User: How does this starting design, a 92-residue minibinder, sit on its target, a Pvc16 N-terminal domain-containing protein from Pseudonocardiaceae?

Target: MITEVDDALRLLLGRSLPEGTAVRLDPPKPTWQTERPSNVIDLFLFGLRGSGPEKRPAAHRCRLSYLVTAHAGKVVDEHLLLDRALRTVIFATTLPADCLAGSLAETGEPVFLSVSDHDPGDLWSNLGMPARAAFVVTVSAAYPPDDRMVH

Starting design: SDDAAEARRAYRRGRREAREALRRLRQGESLEASRQRVKRILSMLIVESDDADEEFYDLFMELRKAGKDASEEFIAEIINQILAIVDRELNQ

Modelled complex:
């Protein structure tokens, strides 16, 4: 499920970003300030939360939180990439069906997207890194209703 | 951070946005624009709430099933149900 969400977000963003922009799954790195960047959006999965067992068994959901950053040669280009990614998530509401594969496609359940209201400032502090322009995407995806189909 | 505090922020945001959605609907916003606005509110609540996400999910699926046939009265009823759920959660 997690890698299927990763791949779906990469497809959604990749088709909305300028040609030649890579969408990676990399965490923030101390070295990015000294690297020669190409046009990149990074999706860092930093939070996973499942629903409790008292939820409906057929609709167990997982909440995935991604930190979204942009890297380019100039700050203005980073902001343009980030703005484009942000707008794509805001107006998608759910992951398009043509971005879904594997268990996500098989459940038939919508995969919901939201830009988190939470300021990522605490995340930068926890990582021991200077703050950088970023936003948080939270994804709600369903697991298959019964794992007895897999042994 | 506190997951309950995050959920309460989402409920307050949902209440504010649902009230705005109802106001815009009554002021003549197109039914399609209103439907899309309500879908965005529900998606945010599904993603950010912890105890009521299944209720918001059910409302999302009702709105989706109605599609472009959703009447003004139907959309207003969905908004009022969002407000009822959010008010219940904020009073706990």
């Amino acid at each position: 499920m997690i890698t299927e969400v990763d791949d779906a977000l990469r497809l959604l963003l990749g088709r909305s970003l300028p040609e030649g922009t890579a969408v990676r799954l990399d965490p923030p790195k101390p070295t990015w300030q000294t690297e020669r960047p190409s046009n990149v959006i990074d999706l860092f999965l930093f939070g996973l939360r499942g629903s409790g067992p008292e939820k409906r068994p057929a609709a167990h959901r997982c909440r995935l939180s991604y930190l979204v950053t942009a890297h380019a040669g100039k700050v203005v280009d980073e902001h343009l990439l980030l703005d484009r990614a942000l707008r794509t998530v805001i107006f998608a509401t759910t992951l398009p069906a043509d971005c879904l594969a594997g268990s996500l496609a098989e459940t038939g359940e919508p995969v919901f997207l939201s830009v988190s209201d939470h300021d990522p400032g605490d995340l930068w502090s926890n990582l021991g890194m200077p703050a950088r322009a970023a936003f948080v995407v939270t994804v709600s995806a369903a697991y298959p209703p019964d794992d007895r189909m897999v042994h | 951070s506190d997951d309950a505090a995050e959920a309460r922020r989402a409920y307050r945001r949902g209440r504010r946005e649902a009230r705005e959605a109802l106001r815009r609907l009554r002021q003549g916003e197109s039914l399609e624009a209103s439907r899309q606005r309500v879908k965005r509110i529900l998606s945010m609540l599904i993603v950010e709430s912890d105890d009521a996400d299944e209720e918001f999910y059910d409302l999302f699926m009702e709105l989706r099933k109605a599609g472009k046939d959703a009447s003004e009265e139907f959309i207003a009823e969905i908004i009022n149900q969002i407000l009822a759920i959010v008010d219940r959660e904020l009073n706990q």

Advisor: The binder's second and third helices cover a patch of target strands, gathering Ile46, Val47, Tyr57 and Phe60 around target Phe112. Its first helix forms salt bridges with target Arg49, Arg63 and Asp117, while an acidic stretch meets target Lys55 and Arg56. All structures and substitution effects here are computed, not measured.

User: Is V47Y likely to hurt the interaction?

Advisor: Yes, the predicted damage is large. Binder Val47, in the second helix, nestles against target Phe112, Ser114 and Thr138, and its backbone hydrogen-bonds to Arg63. With tyrosine, the binder has no reliable placement, suggesting the ring is too bulky.

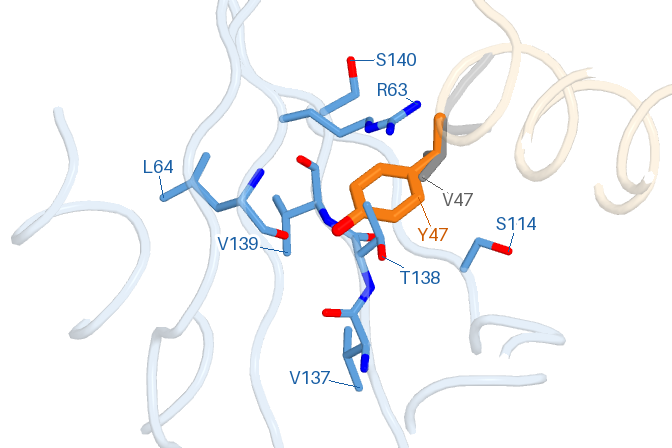
V47Y is overlaid on the earlier pose near target Arg63, Ser114 and Thr138, with the old side chain gray, the new one orange and target residues blue. In every panel, a dashed line is a polar contact in that particular model; the discussion ignores those that don't recur across predictions.

User: Does V47W weaken the interaction?

Advisor: Yes, predicted binding is far weaker. Tryptophan also leaves the pose uncertain, consistent with a site too tight for large rings. Val47 stays.

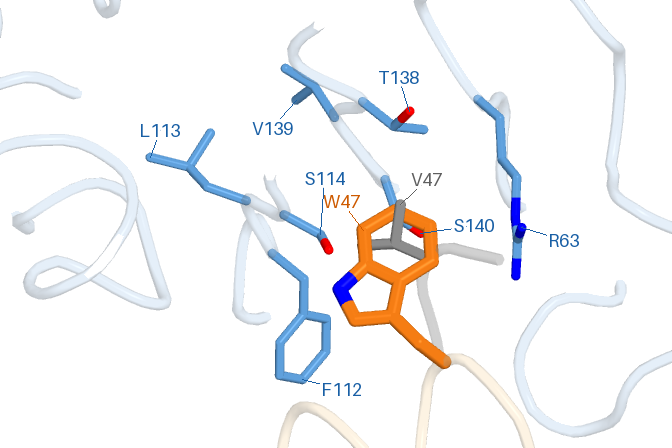
V47W is shown near target Phe112, Ser114 and Thr138.

User: Is complex formation favoured or disfavoured by E48H?

Advisor: Favoured, in the prediction. This second-helix glutamate only skims the target, whereas histidine hydrogen-bonds to target Ser114 and rests against it and Ser116. A largely neutral, polar ring probably suits these small hydroxyl side chains better. Binder Arg9 also gains a salt bridge to target Asp117. This variant becomes the working design.

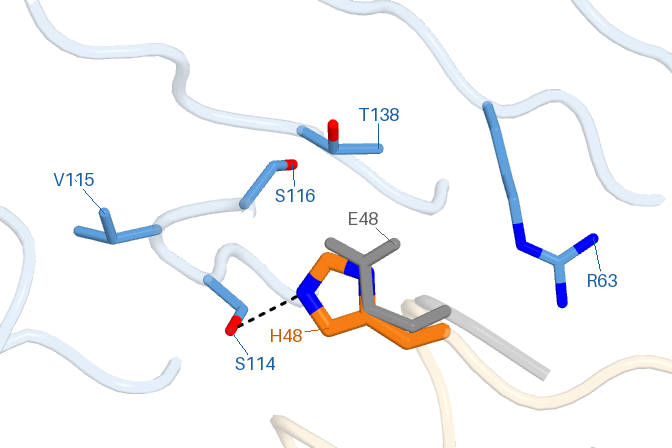
E48H is shown near target Ser114, Val115 and Ser116.

User: Would D51K hurt binding?

Advisor: No, predicted binding stays about the same. The loop aspartate grazes target Lys55, and lysine finds no lasting partner, so it is not kept.

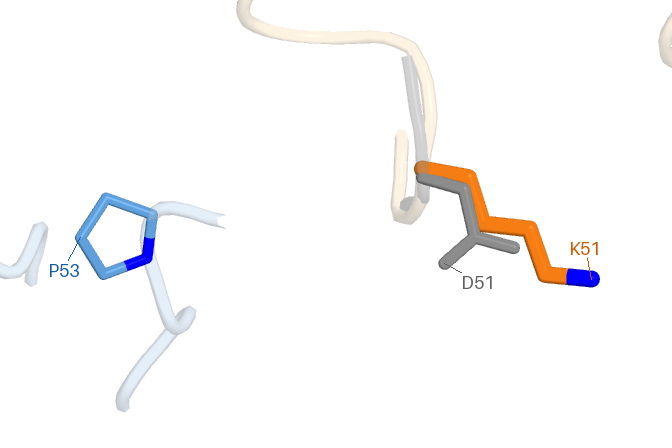
D51K is shown near target Pro53.

User: Does D58Q weaken the interaction?

Advisor: No, the modelled interaction is essentially unaffected. The third helix loses its salt bridge to target Arg56, and binder Glu54 stops leaning on that arginine. The bridge seems dispensable, though Asp58 stays.

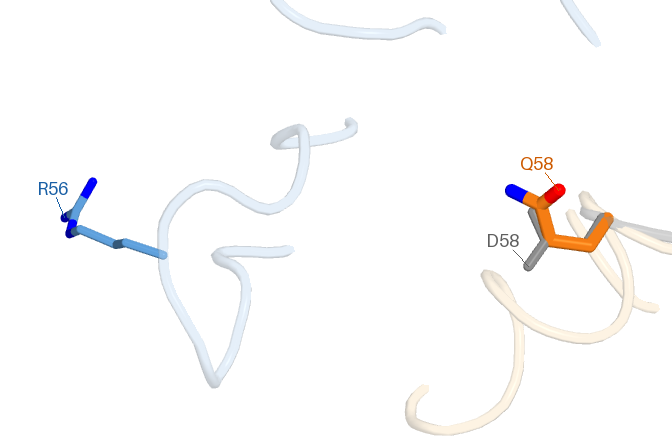
D58Q is shown near target Arg56.

User: Does I46V favour or disfavour the complex?

Advisor: Neither, as computed. The shorter valine still reaches target Phe112 from the second helix, although binder His48 and Glu54 lose packing against target Ser114 and Arg56, respectively. Ile46 remains.

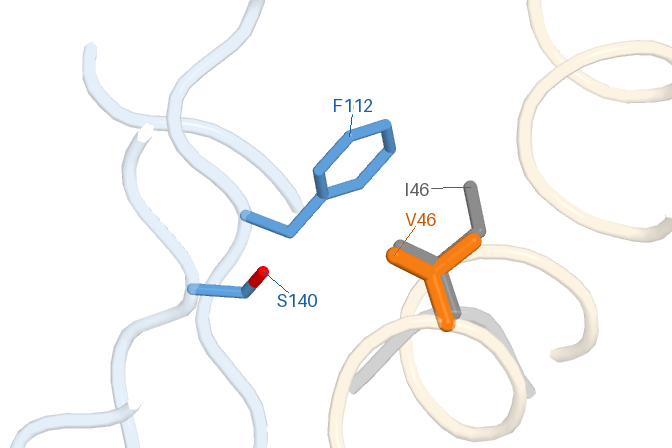
I46V is shown near target Phe112 and Ser140.

User: Is R40L likely to hurt?

Advisor: No, little change is expected. Arginine in the second helix brushes the target, while leucine settles against target Phe91 and Thr93. Binder Glu54 loses its packing against target Arg56. With no net benefit, Arg40 stays.

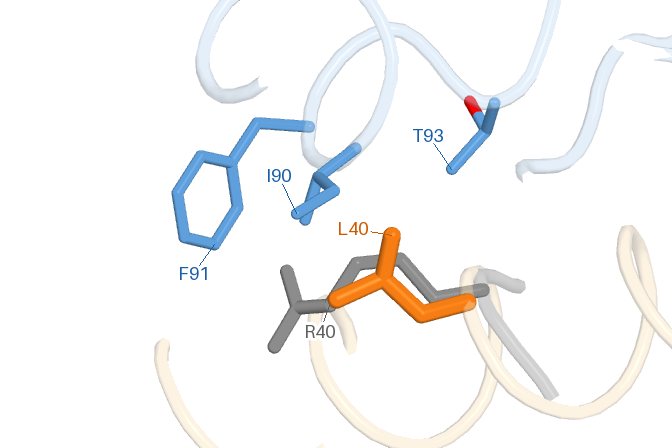
R40L is shown near target Ile90, Phe91 and Thr93.

User: Does D58N weaken binding?

Advisor: No, predicted binding is essentially unchanged. The bridge to target Arg56 again disappears, while binder Asp53 pairs with target Lys55 and binder Phe60 reaches target Thr93. The charge again looks optional, and the working design stands.

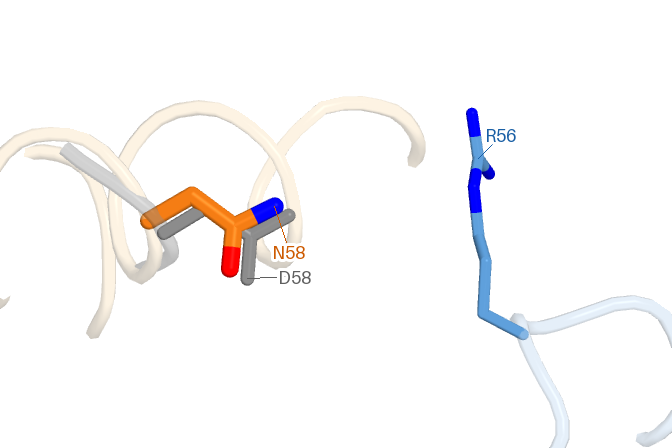
D58N is shown near target Arg56.

User: Is the complex favoured or disfavoured by F60Y?

Advisor: Neither, by prediction. Phe60, in the binder's third helix, touches target Thr94, Pro110 and Phe112. Tyrosine gives up Thr94 but holds the others, so the shared ring may be what matters. Phe60 is retained.

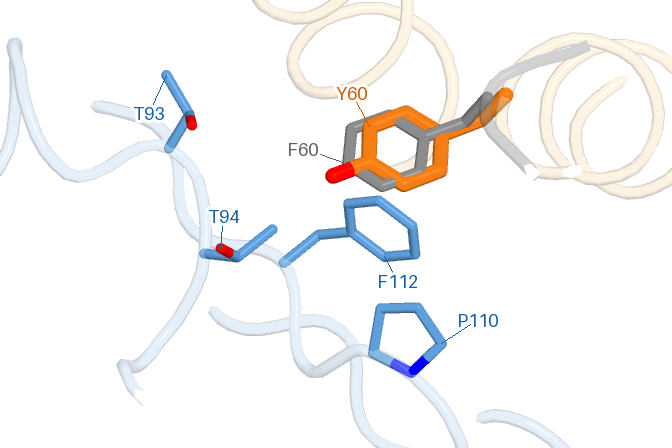
F60Y is shown near target Thr94, Pro110 and Phe112.

User: Would K39I hurt the interaction?

Advisor: No, it is expected to stay about the same. Isoleucine turns a glancing contact between the second helix and target Thr93 into closer packing, without evident benefit. It is not carried forward.

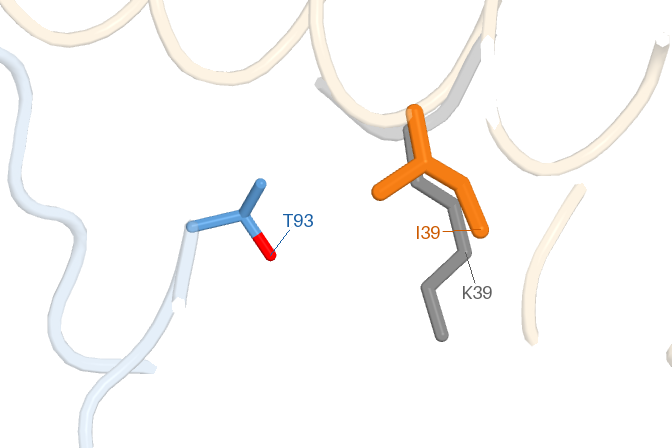
K39I is shown near target Thr93.

User: Does E54G weaken the interaction?

Advisor: No, the predicted interaction tightens. The loop glutamate lies against target Lys55 and Arg56, whereas glycine hardly reaches Arg56, so contacts do not explain the gain. Glycine may let the loop bend more comfortably. E54G joins E48H in the working design.

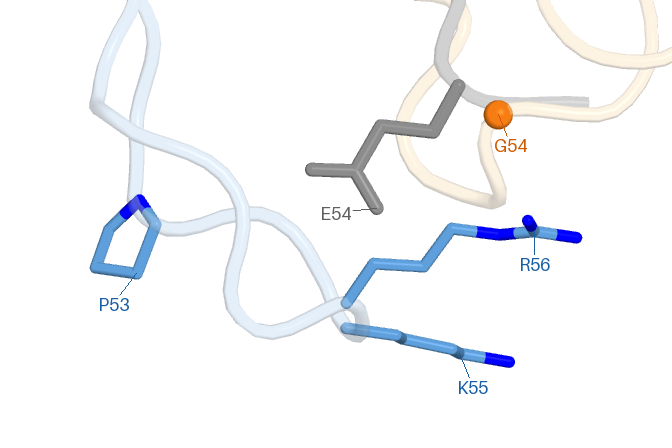
E54G is shown near target Pro53, Lys55 and Arg56.

User: On this background, does F60Y favour or disfavour the complex?

Advisor: Neither, again, as modelled. Tyrosine keeps target Thr94 and Phe112 but loses Thr93. Elsewhere, binder Asp3, Arg40 and Gly54 gain contacts with target Arg63, Thr93 and Arg56, respectively. Phe60 stays.

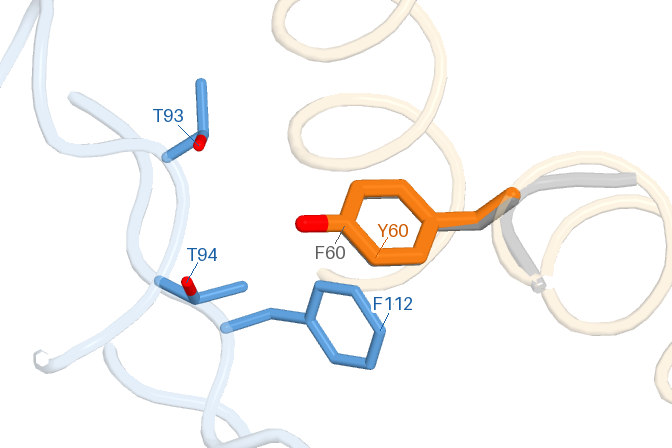
F60Y is shown near target Thr93, Thr94 and Phe112.

User: Is R13M likely to hurt binding?

Advisor: No, predicted binding holds steady. In the working design, this first-helix arginine only grazes target Val115, so little seems lost when methionine makes no stable contact. It is not adopted.

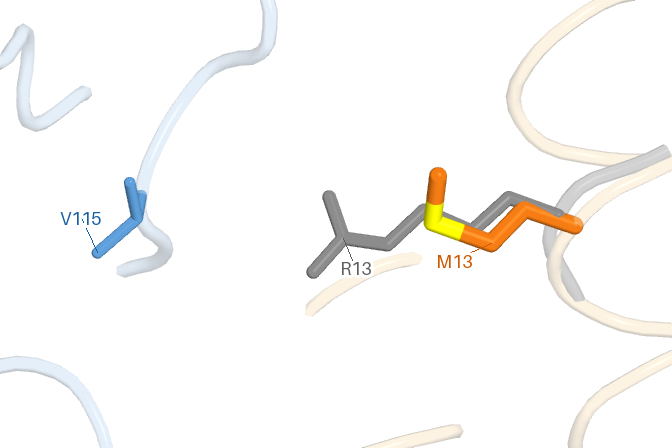
R13M is shown near target Val115.

User: Do D3N, E6I and Y57N together weaken the interaction?

Advisor: Yes, they are predicted to weaken it. In the first helix, Asn3 reduces a salt bridge with target Arg49 to a hydrogen bond, and Ile6 loses the bridges to target Arg49 and Arg63. In the third, Asn57 still touches target Phe112 but lacks tyrosine's hydrogen bond to Glu109 and packing against Pro110. Lost charge pairing and lost ring surface could both contribute. None is kept.

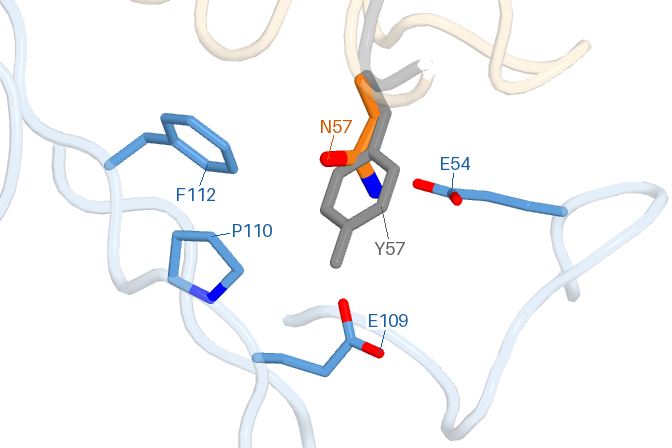
Y57N is shown near target Glu109, Pro110 and Phe112.

User: Is complex formation favoured or disfavoured by E6D, D58S and M61G?

Advisor: Disfavoured, as computed. The shorter Asp6 keeps target Arg49 and hydrogen-bonds to His118, but loses Arg63. In the third helix, Ser58 lets go of target Arg56, and Gly61 loses methionine's contact with target Pro110. Glycine can also destabilise helices, making M61G a plausible cause, though no variant isolates it. The working design is unchanged.

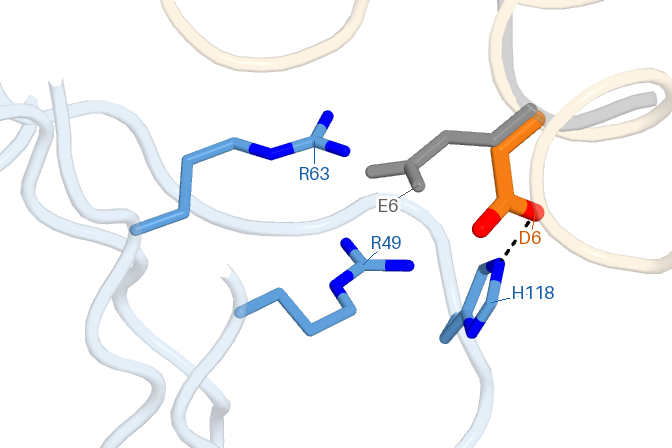
E6D is shown near target Arg49, Arg63 and His118.

User: Would F60L hurt the interaction?

Advisor: Yes, it is expected to. Leucine retains target Phe112 but loses Thr93 and Thr94, and new contacts from binder Arg40 and Asp50 do not make up for the change. Since tyrosine is tolerated, this site probably needs an aromatic ring's breadth. Phe60 remains.

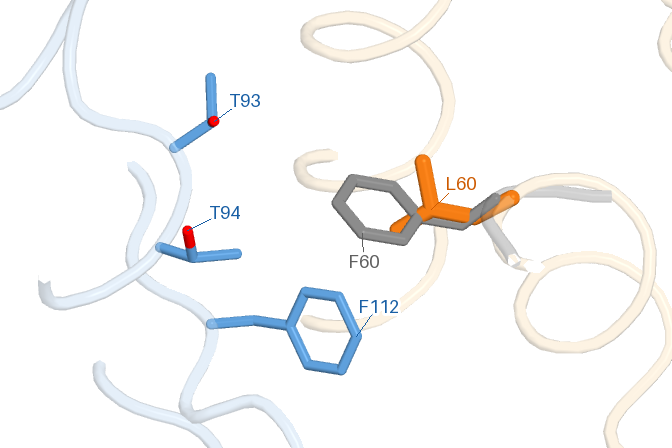
F60L is shown near target Thr93, Thr94 and Phe112.

User: Do A52P, E72R and Q81E weaken binding?

Advisor: No, predicted binding strengthens. Like alanine, Pro52 in the binder's loop only skims the target around Glu54 and Lys55. Positions 72 and 81, in the fourth helix, make no lasting target contact before or after. Binder Asp50 gains packing against target Arg63. A stiffer loop or altered surface charge might help, but the contacts single out no substitution. All three enter the working design.

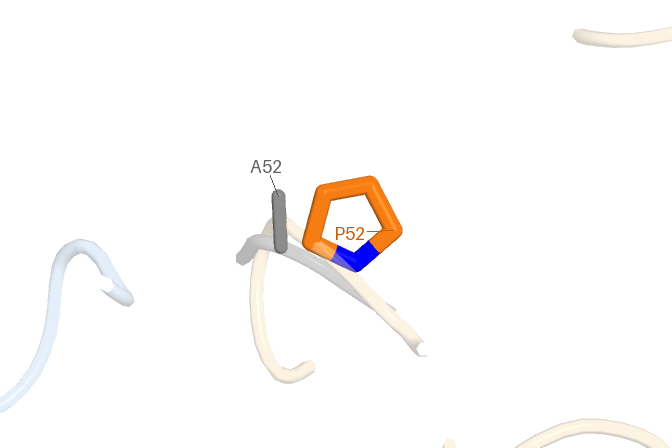
A52P is shown with no target residue close enough to draw.

User: Do E6D, R40Q and H48F favour or disfavour the complex?

Advisor: Neither, in the prediction. Asp6 keeps target Arg49 but loses Arg63. Gln40 trades target Phe91 for Thr93 and a hydrogen bond to Ile90's backbone. Phe48 replaces histidine's hydrogen bonds with broader packing across target Ser114, Val115, Ser116 and Thr138. Binder Gln36 and Arg64 gain contacts, while Asp50 loses its packing against target Arg63. Gains and losses may cancel, and none of these substitutions is kept.

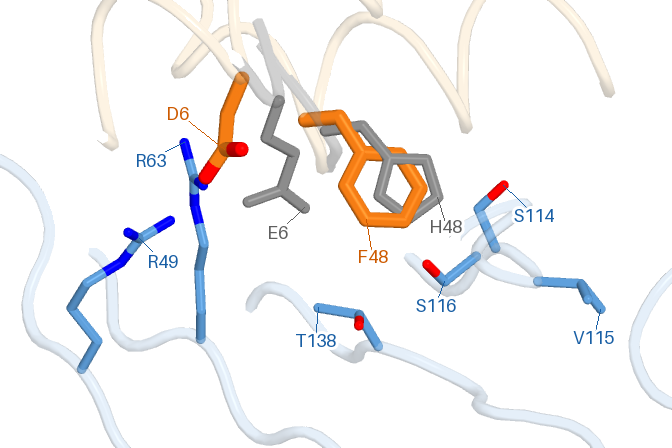
H48F and E6D are shown with target Arg49, Arg63, Ser114, Val115, Ser116 and Thr138.

User: Which design is best overall?

Advisor: The one carrying E48H, A52P, E54G, E72R and Q81E, which is predicted to bind far better than the start.

Final design: SDDAAEARRAYRRGRREAREALRRLRQGESLEASRQRVKRILSMLIVHSDDPDGEFYDLFMELRKAGKDASREFIAEIINEILAIVDRELNQ

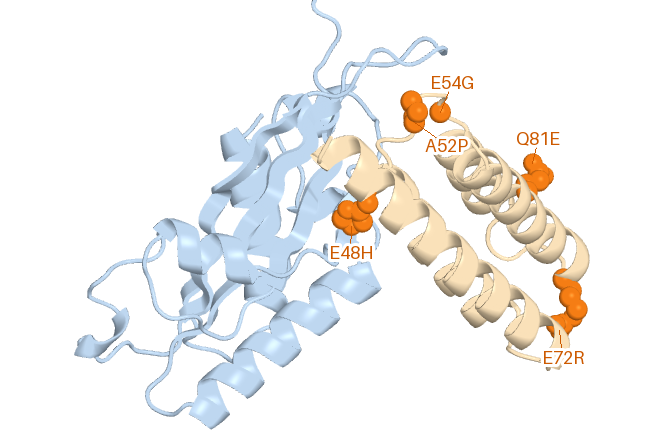
The final complex has the target in pale blue, the binder in pale orange and the substituted side chains as orange spheres.

User: What does this target want from a binder?

Advisor: The predictions favour a hydrophobic cluster around target Phe112 and Pro110, built from binder Ile46, Val47, Tyr57, Phe60 and Met61. Position 47 suits compact valine, 60 an aromatic ring, and 46 either isoleucine or valine. Alongside, binder Ser43 hydrogen-bonds to the target backbone, and histidine is preferred over glutamate at 48, facing target Ser114.

At the edges, the favoured design has acidic residues at 3 and 6 facing target Arg49 and Arg63, and glycine at 54 and proline at 52 in the loop. Evidence for positions 3, 6, 52, 57 and 61 comes only from combined substitutions. Extra hydrophobic contact at 39 or 40 brings no clear gain, and the salt bridge at 58 appears optional. The predictions argue against large rings at 47, leucine at 60, and stripping first-helix salt bridges together with third-helix packing.